# A helical minibinder against the ZU5 domain of SH3 domain-binding protein 4

We start with a 68-residue minibinder whose three helices lie against a largely loop-built surface of our target, the ZU5 domain of human SH3 domain-binding protein 4.

Here is the target: TNIVCKLDSSGGAVQLPDTSISIHVPEGHVAPGETQQISMKALLDPPLELNSDRSCSISPVLEVKLSNLEVKTSIILEMKVSAEIKNDLFSKSTVGLQCLRSDSKEGPYVSVPLNCSCGDTVQAQLHNLEPCMYVAVV

And here is the starting design: SPVDPDIVLIILGIIYAQAEALPGSQTLKNNIERMARRIERGELSDDEIRRELRQIRQDFFALRRANQ

Modelled complex:
């Protein structure tokens, strides 16, 4: 699944189809007369470092690309993910959510600060505007 | 480093919940439940837990690819 969307200085929201993954772009993120192209692609096969006895990915790996790196505002990535465990055979504990970023599909993946993690929602700012990968984990 | 069985049980629960959305997942779900019971009973070594978790993940990814 992927999407390519072109925005002007008024900004907007870009949602990956059939997912709860969106990027929110404020008004003024580029100068008047300039444009932004945002590309998002979901990769189904998580990297091996996320497959351990200590971690589990709970979102697809999301490839994000921006055409215009002269960005004047924060751009927000939002993912709604489920970490709720409903079977009593497993743990009933609420798990902590993290958002990880990598410059490549293969890693290394490192944590990024969250704006908000309320229930099943993860919000993070795009800190490095070069093309990179994002994934939510527990 | 040693395995923390509580963390593994959480991971199994997450994979189980994701599998519920996939057609043809009943065998995988049964295997996950069996593994969780064996962990709770202390029947698996750390190495066995790691191997079985790897197998569960491989089976899940294969099932997900088959349902693309």
């Amino acid at each position: 699944t992927n999407i390519v969307c072109k925005l002007d200085s008024s900004g907007g929201a870009v949602q990956l189809p059939d997912t709860s993954i969106s990027i929110h772009v404020p008004e003024g993120h580029v100068a008047p007369g300039e444009t932004q192209q945002i590309s998002m692609k979901a990769l189904l096969d998580p990297p091996l470092e996320l497959n351990s006895d200590r971690s589990c990915s709970i979102s697809p790996v999301l490839e994000v690309k921006l055409s215009n790196l002269e960005v004047k505002t924060s751009i927000i990535l939002e993912m709604k993910v489920s970490a709720e465990i409903k079977n009593d055979l497993f743990s009933k504990s609420t798990v902590g959510l993290q958002c990880l970023r990598s410059d490549s599909k293969e890693g290394p993946y490192v944590s990024v600060p969250l704006n908000c993690s309320c229930g099943d929602t993860v919000q993070a700012q795009l800190h490095n505007l070069e093309p990179c990968m994002y994934v939510a984990v527990v | 480093s040693p395995v923390d069985p509580d963390i593994v049980l959480i991971i199994l629960g997450i994979i189980y919940a994701q599998a519920e959305a996939l057609p043809g997942s009943q065998t995988l779900k049964n295997n996950i439940e069996r593994m969780a019971r064996r962990i709770e009973r202390g029947e698996l070594s750390d190495d066995e837990i790691r191997r079985e978790l790897r197998q569960i993940r491989q089976d899940f990814f294969a099932l997900r690819r088959a349902n693309q």

On the binder's first helix, Ile11 rests on the target loop from Asp53 to Cys56, and Ile14 meets target Cys56 and Val138. The second helix covers target Leu89 and Phe90. From the third, Arg57 hydrogen-bonds to the backbone of target Ser52 and Ser55.

Every structure and binding effect here is inferred by computation, not observed. At each step a script mutates the best design so far, which we call the parent.

## The third helix and the patch around target Phe90

With asparagine in place of Phe61, the binder is predicted to grip the target about as tightly. The ring's packing on target Pro46 goes, and asparagine finds no lasting partner, so that contact seems dispensable or offset elsewhere. We keep the parent.

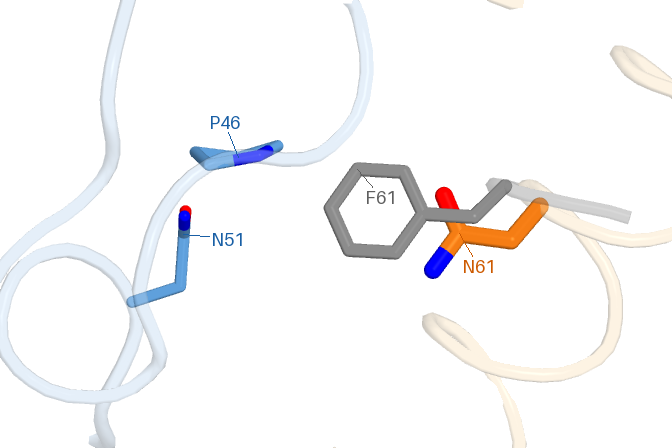
Asparagine (orange) in place of Phe61 (gray), with target Pro46 and Asn51 (blue). In every panel, a dashed line is a polar contact in that particular model; the discussion ignores those that don't recur across predictions.

The binder bearing isoleucine in place of Leu12 should, by computation, engage the target about as tightly as the parent. Both side chains lean on target Phe90, as suits two similar hydrocarbons. We leave the mutation behind.

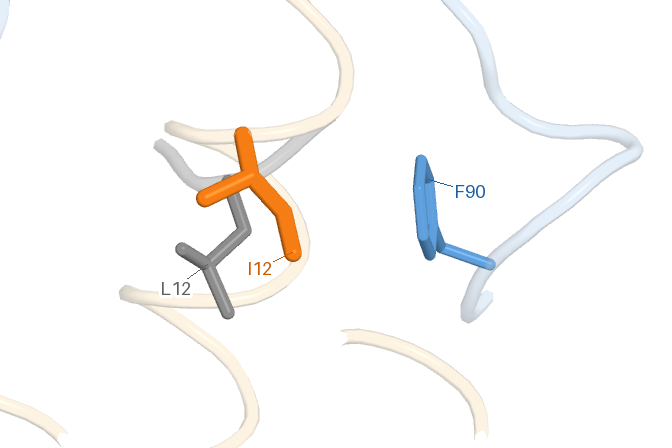
Isoleucine in place of Leu12, with target Phe90.

Relative to the parent, a design with tryptophan in place of Ser1, valine in place of Leu12 and phenylalanine in place of Arg64 is predicted to bind worse. It has no reliable bound model. Phenylalanine cannot supply arginine's hydrogen bond to the backbone of target Leu44, and valine has less reach toward target Phe90, but we cannot single out a cause.

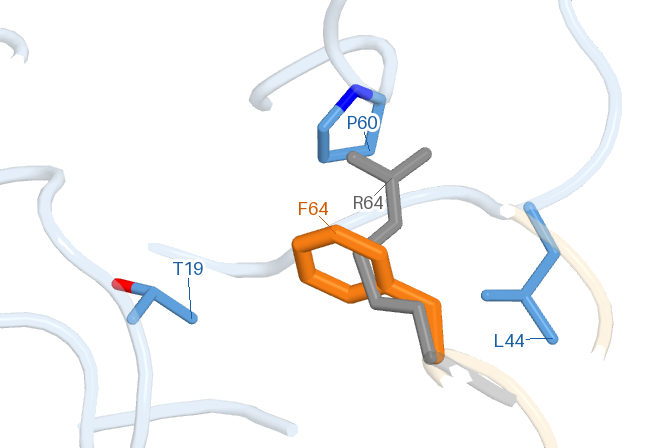
Phenylalanine in place of Arg64, the old binder overlaid on the new pose, with target Thr19, Leu44 and Pro60.

## The first helix around target Cys56

The variant with tyrosine in place of both Pro2 and Val3, and methionine in place of Ile14, is a weaker predicted binder than the parent. Its placement is uncertain. The mutations may disturb Pro2's backbone hydrogen bond to target Arg54, or Ile14's fit against target Cys56 and Val138.

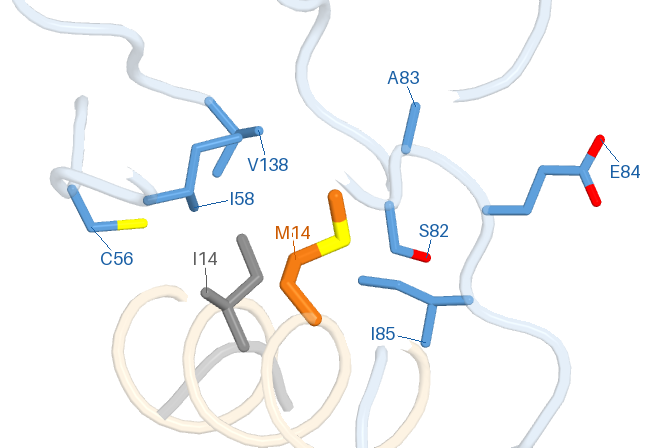
Methionine in place of Ile14, with target Cys56, Ile85 and Val138.

Now a note on leucine in place of Ile11, methionine in place of Gly13 and threonine in place of Gln18: predicted binding goes down. In the parent, Gly13 and Gln18 only graze the target, while Ile11 lies along its Asp53 loop. Reshaping that side chain could be costly, though no trustworthy structure confirms it.

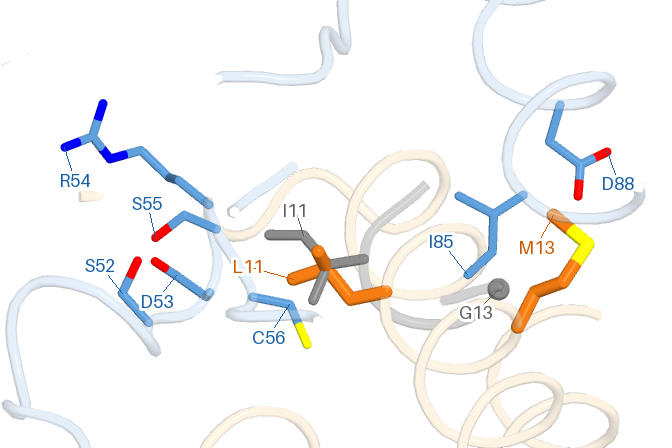
Leucine in place of Ile11 and methionine in place of Gly13, with target Asp53 to Cys56, Ile85 and Asp88.

Consider glutamate in place of Ile14 and lysine in place of Leu53, which together are expected to worsen binding. Leu53 had rested on target Asp53, and Ile14 on nonpolar side chains. The new arrangement is unresolved, but burying a charge beside target Val138 is plausibly expensive.

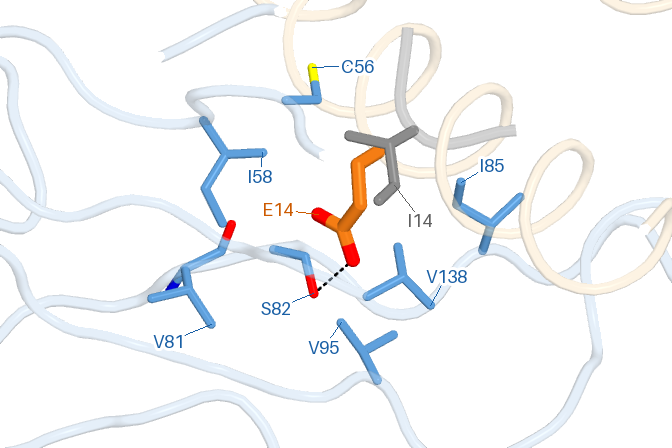
Glutamate in place of Ile14, with target Cys56, Ile85, Val95 and Val138.

## The loops carrying target Phe90 and Asp53

The form with phenylalanine in place of Leu12 and leucine in place of Arg64 is modelled to grip about as tightly. These positions let go of target Phe90 and Leu44, while binder Ala17 picks up target Glu84 and Ile85, perhaps compensating. The starting design remains our parent.

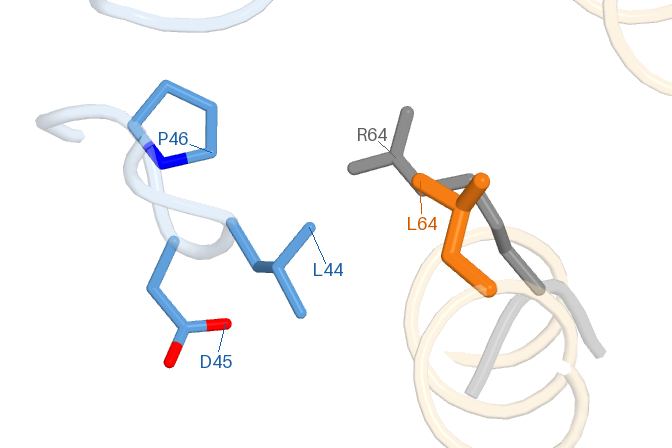
Leucine in place of Arg64, with target Leu44, Asp45 and Pro46.

Bearing tyrosine in place of Val3 and asparagine in place of Ala36, the binder is predicted to engage less tightly than the parent. Val3 only brushes target Asp53, whereas Ala36 sits against target Phe90. A larger, polar amide may suit that ring poorly, although the model settles on no clear pose and tyrosine could share the blame.

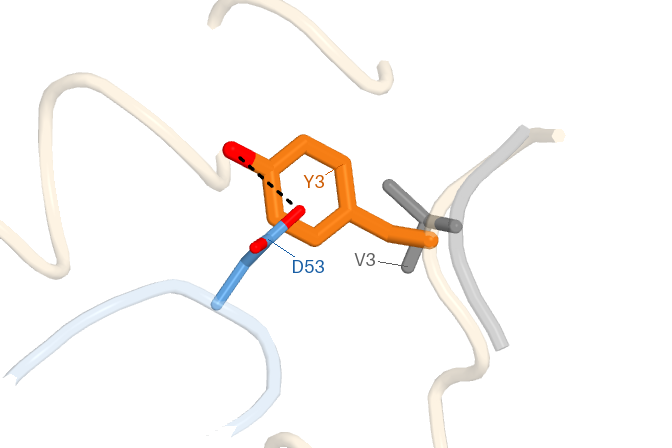
Tyrosine in place of Val3, with target Asp53.

With leucine in place of Ile10, tryptophan in place of Gly13 and lysine in place of Arg50, we expect much the same binding as the parent's. Leucine keeps target Val95 and adds Asp88 and Lys92, and tryptophan hydrogen-bonds to target Asp88. But Arg50's salt bridge to target Asp53 goes, as does some packing on target Phe90. Gains and losses may cancel, and the parent stays.

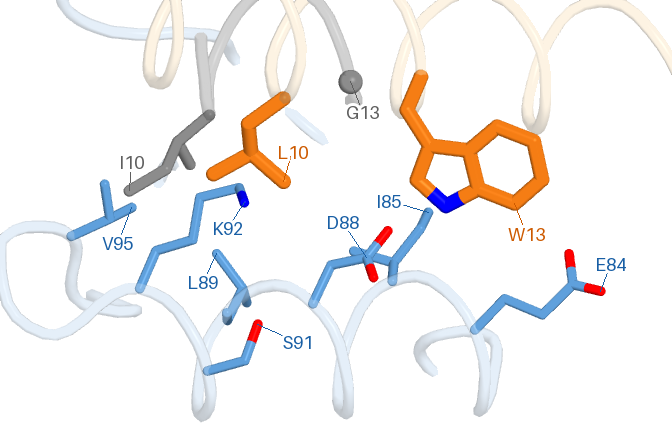
Leucine in place of Ile10 and tryptophan in place of Gly13, with target Glu84, Asp88, Lys92 and Val95.

The variant with proline in place of Leu9, lysine in place of Glu40 and tyrosine in place of Arg50 is computed to be a weaker binder. Lacking a dependable structure, we turn to chemistry: proline tends to break helices, and tyrosine cannot keep the salt bridge to target Asp53.

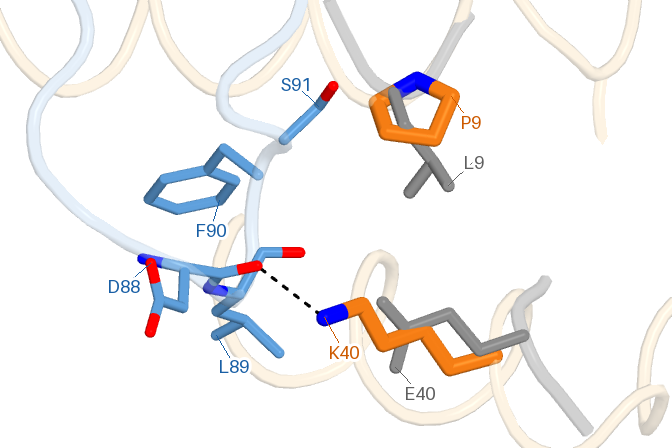
Lysine in place of Glu40 and proline in place of Leu9, with target Asp88 to Ser91.

As for asparagine in place of both Val3 and Val8, predicted binding drops. Both valines merely skim target Asp53 and the mutant cannot be placed with confidence, so the contacts do not explain this.

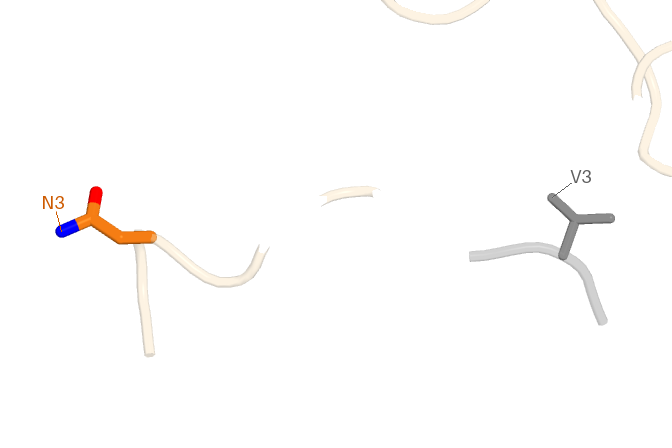
Asparagine in place of Val3, with the old binder overlaid on the new pose.

## Along the backbone of the target's loops

Consider threonine in place of Ile10 and tyrosine in place of Arg57, which together improve predicted binding greatly. Threonine still touches target Val95 and adds a hydrogen bond to the backbone of target Ser93. Tyrosine preserves arginine's packing and its bonds to the backbone of target Ser52 and Ser55, and also reaches target Cys56. Each pairs nonpolar surface with a hydroxyl, which may suit these loops, but we cannot divide the credit. This becomes the parent.

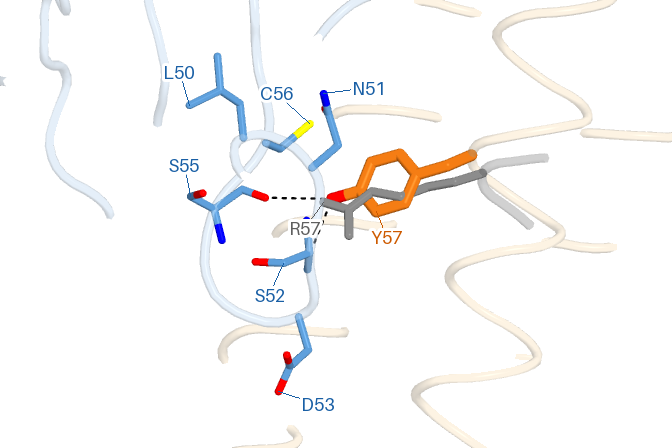
Tyrosine in place of Arg57, with target Asn51, Ser52, Ser55 and Cys56.

The form with arginine in place of Ile7 is predicted to grip slightly more tightly. Isoleucine simply leaned on target Arg54; arginine hydrogen-bonds to the backbone of both target Arg54 and Val138, probably helped by its length and multiple donors. Binder Arg50 loses its salt bridge, which may limit the gain. We carry the mutation forward.

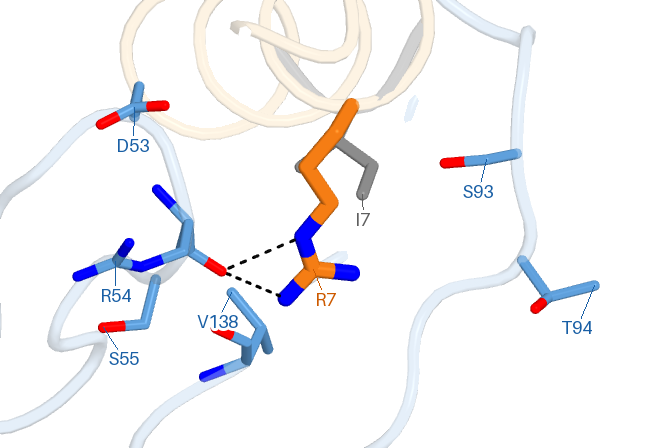
Arginine in place of Ile7, with target Arg54 and Val138.

## The second helix at target Leu89, and the third at Ser52

The binder bearing tryptophan in place of Ala36 and threonine in place of Arg37 is expected to engage less tightly than the parent. Ala36 had nestled against target Leu89 and Phe90, and Arg37 against Leu89; neither replacement holds a contact. Tryptophan may be too bulky for so close an approach, or threonine too short to reach.

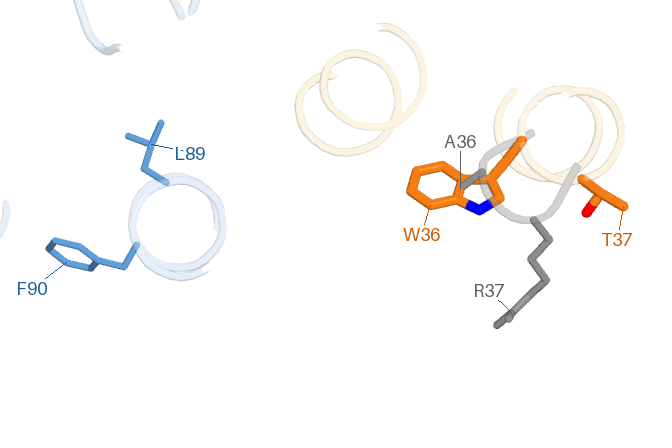
Tryptophan in place of Ala36 and threonine in place of Arg37, with target Leu89 and Phe90.

Relative to the parent, a design with asparagine in place of Asp6, lysine in place of Glu40 and leucine in place of Phe60 is predicted to bind better. Lysine trades glutamate's salt bridge with target Lys92 for hydrogen bonds to the backbone of target Asp88 and Leu89. Asparagine gives up packing on target Lys92, and binder position 60 has no stable contact before or after.

Lysine's amine suits backbone carbonyls, and its earlier poor showing may reflect the accompanying proline or tyrosine, but neither step isolates it. All three mutations enter the parent.

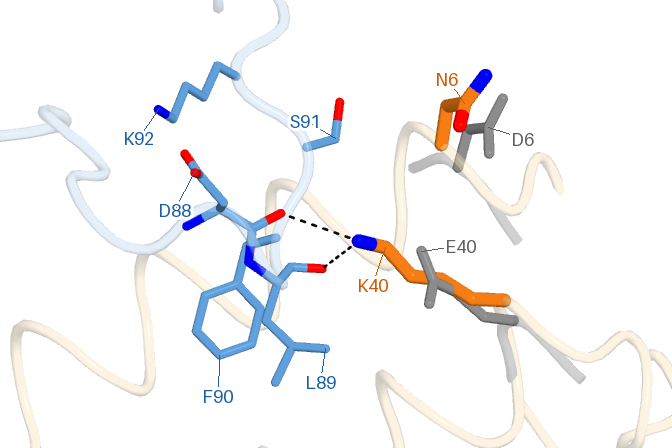
Lysine in place of Glu40 and asparagine in place of Asp6, with target Asp88 to Lys92.

The variant with leucine in place of Lys40 and phenylalanine in place of Tyr57 is hardly different from the parent in predicted binding. Both positions lose their hydrogen bonds to the target backbone, while phenylalanine lies against target Asn51, Ser52 and Cys56. So those bonds appear dispensable, and the ring may matter more than its hydroxyl. We keep the parent.

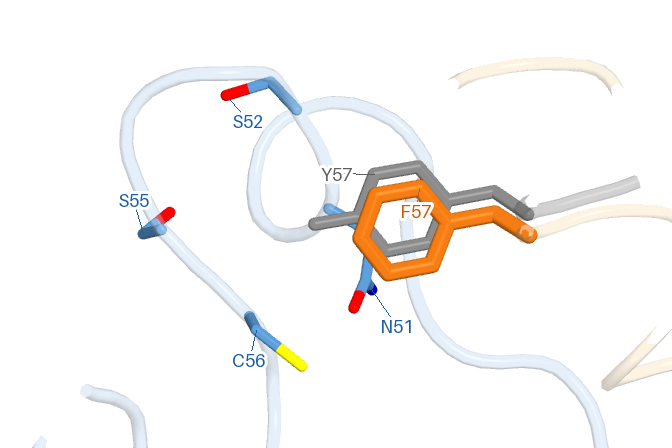
Phenylalanine in place of Tyr57, with target Asn51, Ser52, Ser55 and Cys56.

## The whole interface

Our best design carries Asn6, Arg7, Thr10, Lys40, Tyr57 and Leu60, and is predicted to bind far better than the start, with a confidently modelled interface.

Here is its sequence: SPVDPNRVLTILGIIYAQAEALPGSQTLKNNIERMARRIKRGELSDDEIRRELRQIYQDLFALRRANQ

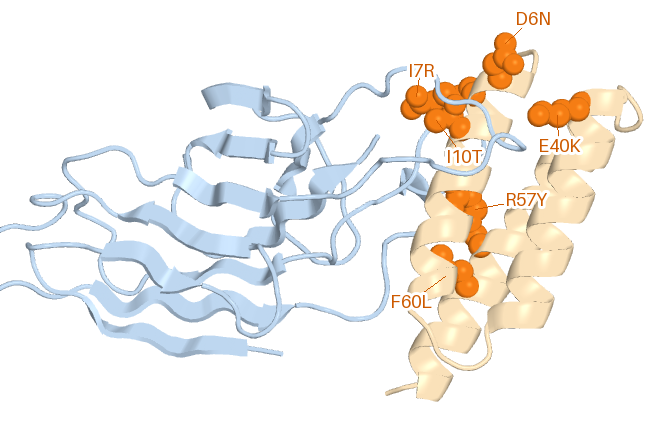
The final complex, with the target pale blue, the binder pale orange and the side chains that differ from the start as orange spheres.

So what does this target want? The predictions favor a hydrophobic center on the binder's first helix, with Ile11 on the target's Asp53 loop and Ile14 against target Ile85 and Val138. Beside it, they modestly favor arginine at binder position 7, reaching the target backbone.

The largest gain pairs an aromatic ring at binder position 57, against target Asn51 and Ser52, with a small hydroxyl side chain at 10, which ends up bonded to target Ser91. Over target Leu89 and Phe90, the predictions favor keeping binder position 36 small and nonpolar, with lysine a workable choice at 40. Binder positions 12, 61 and 64 tolerate some change.

The warnings are tentative, because they come from combined mutations: avoid charge at binder position 14, larger side chains at 36, and proline within the first helix.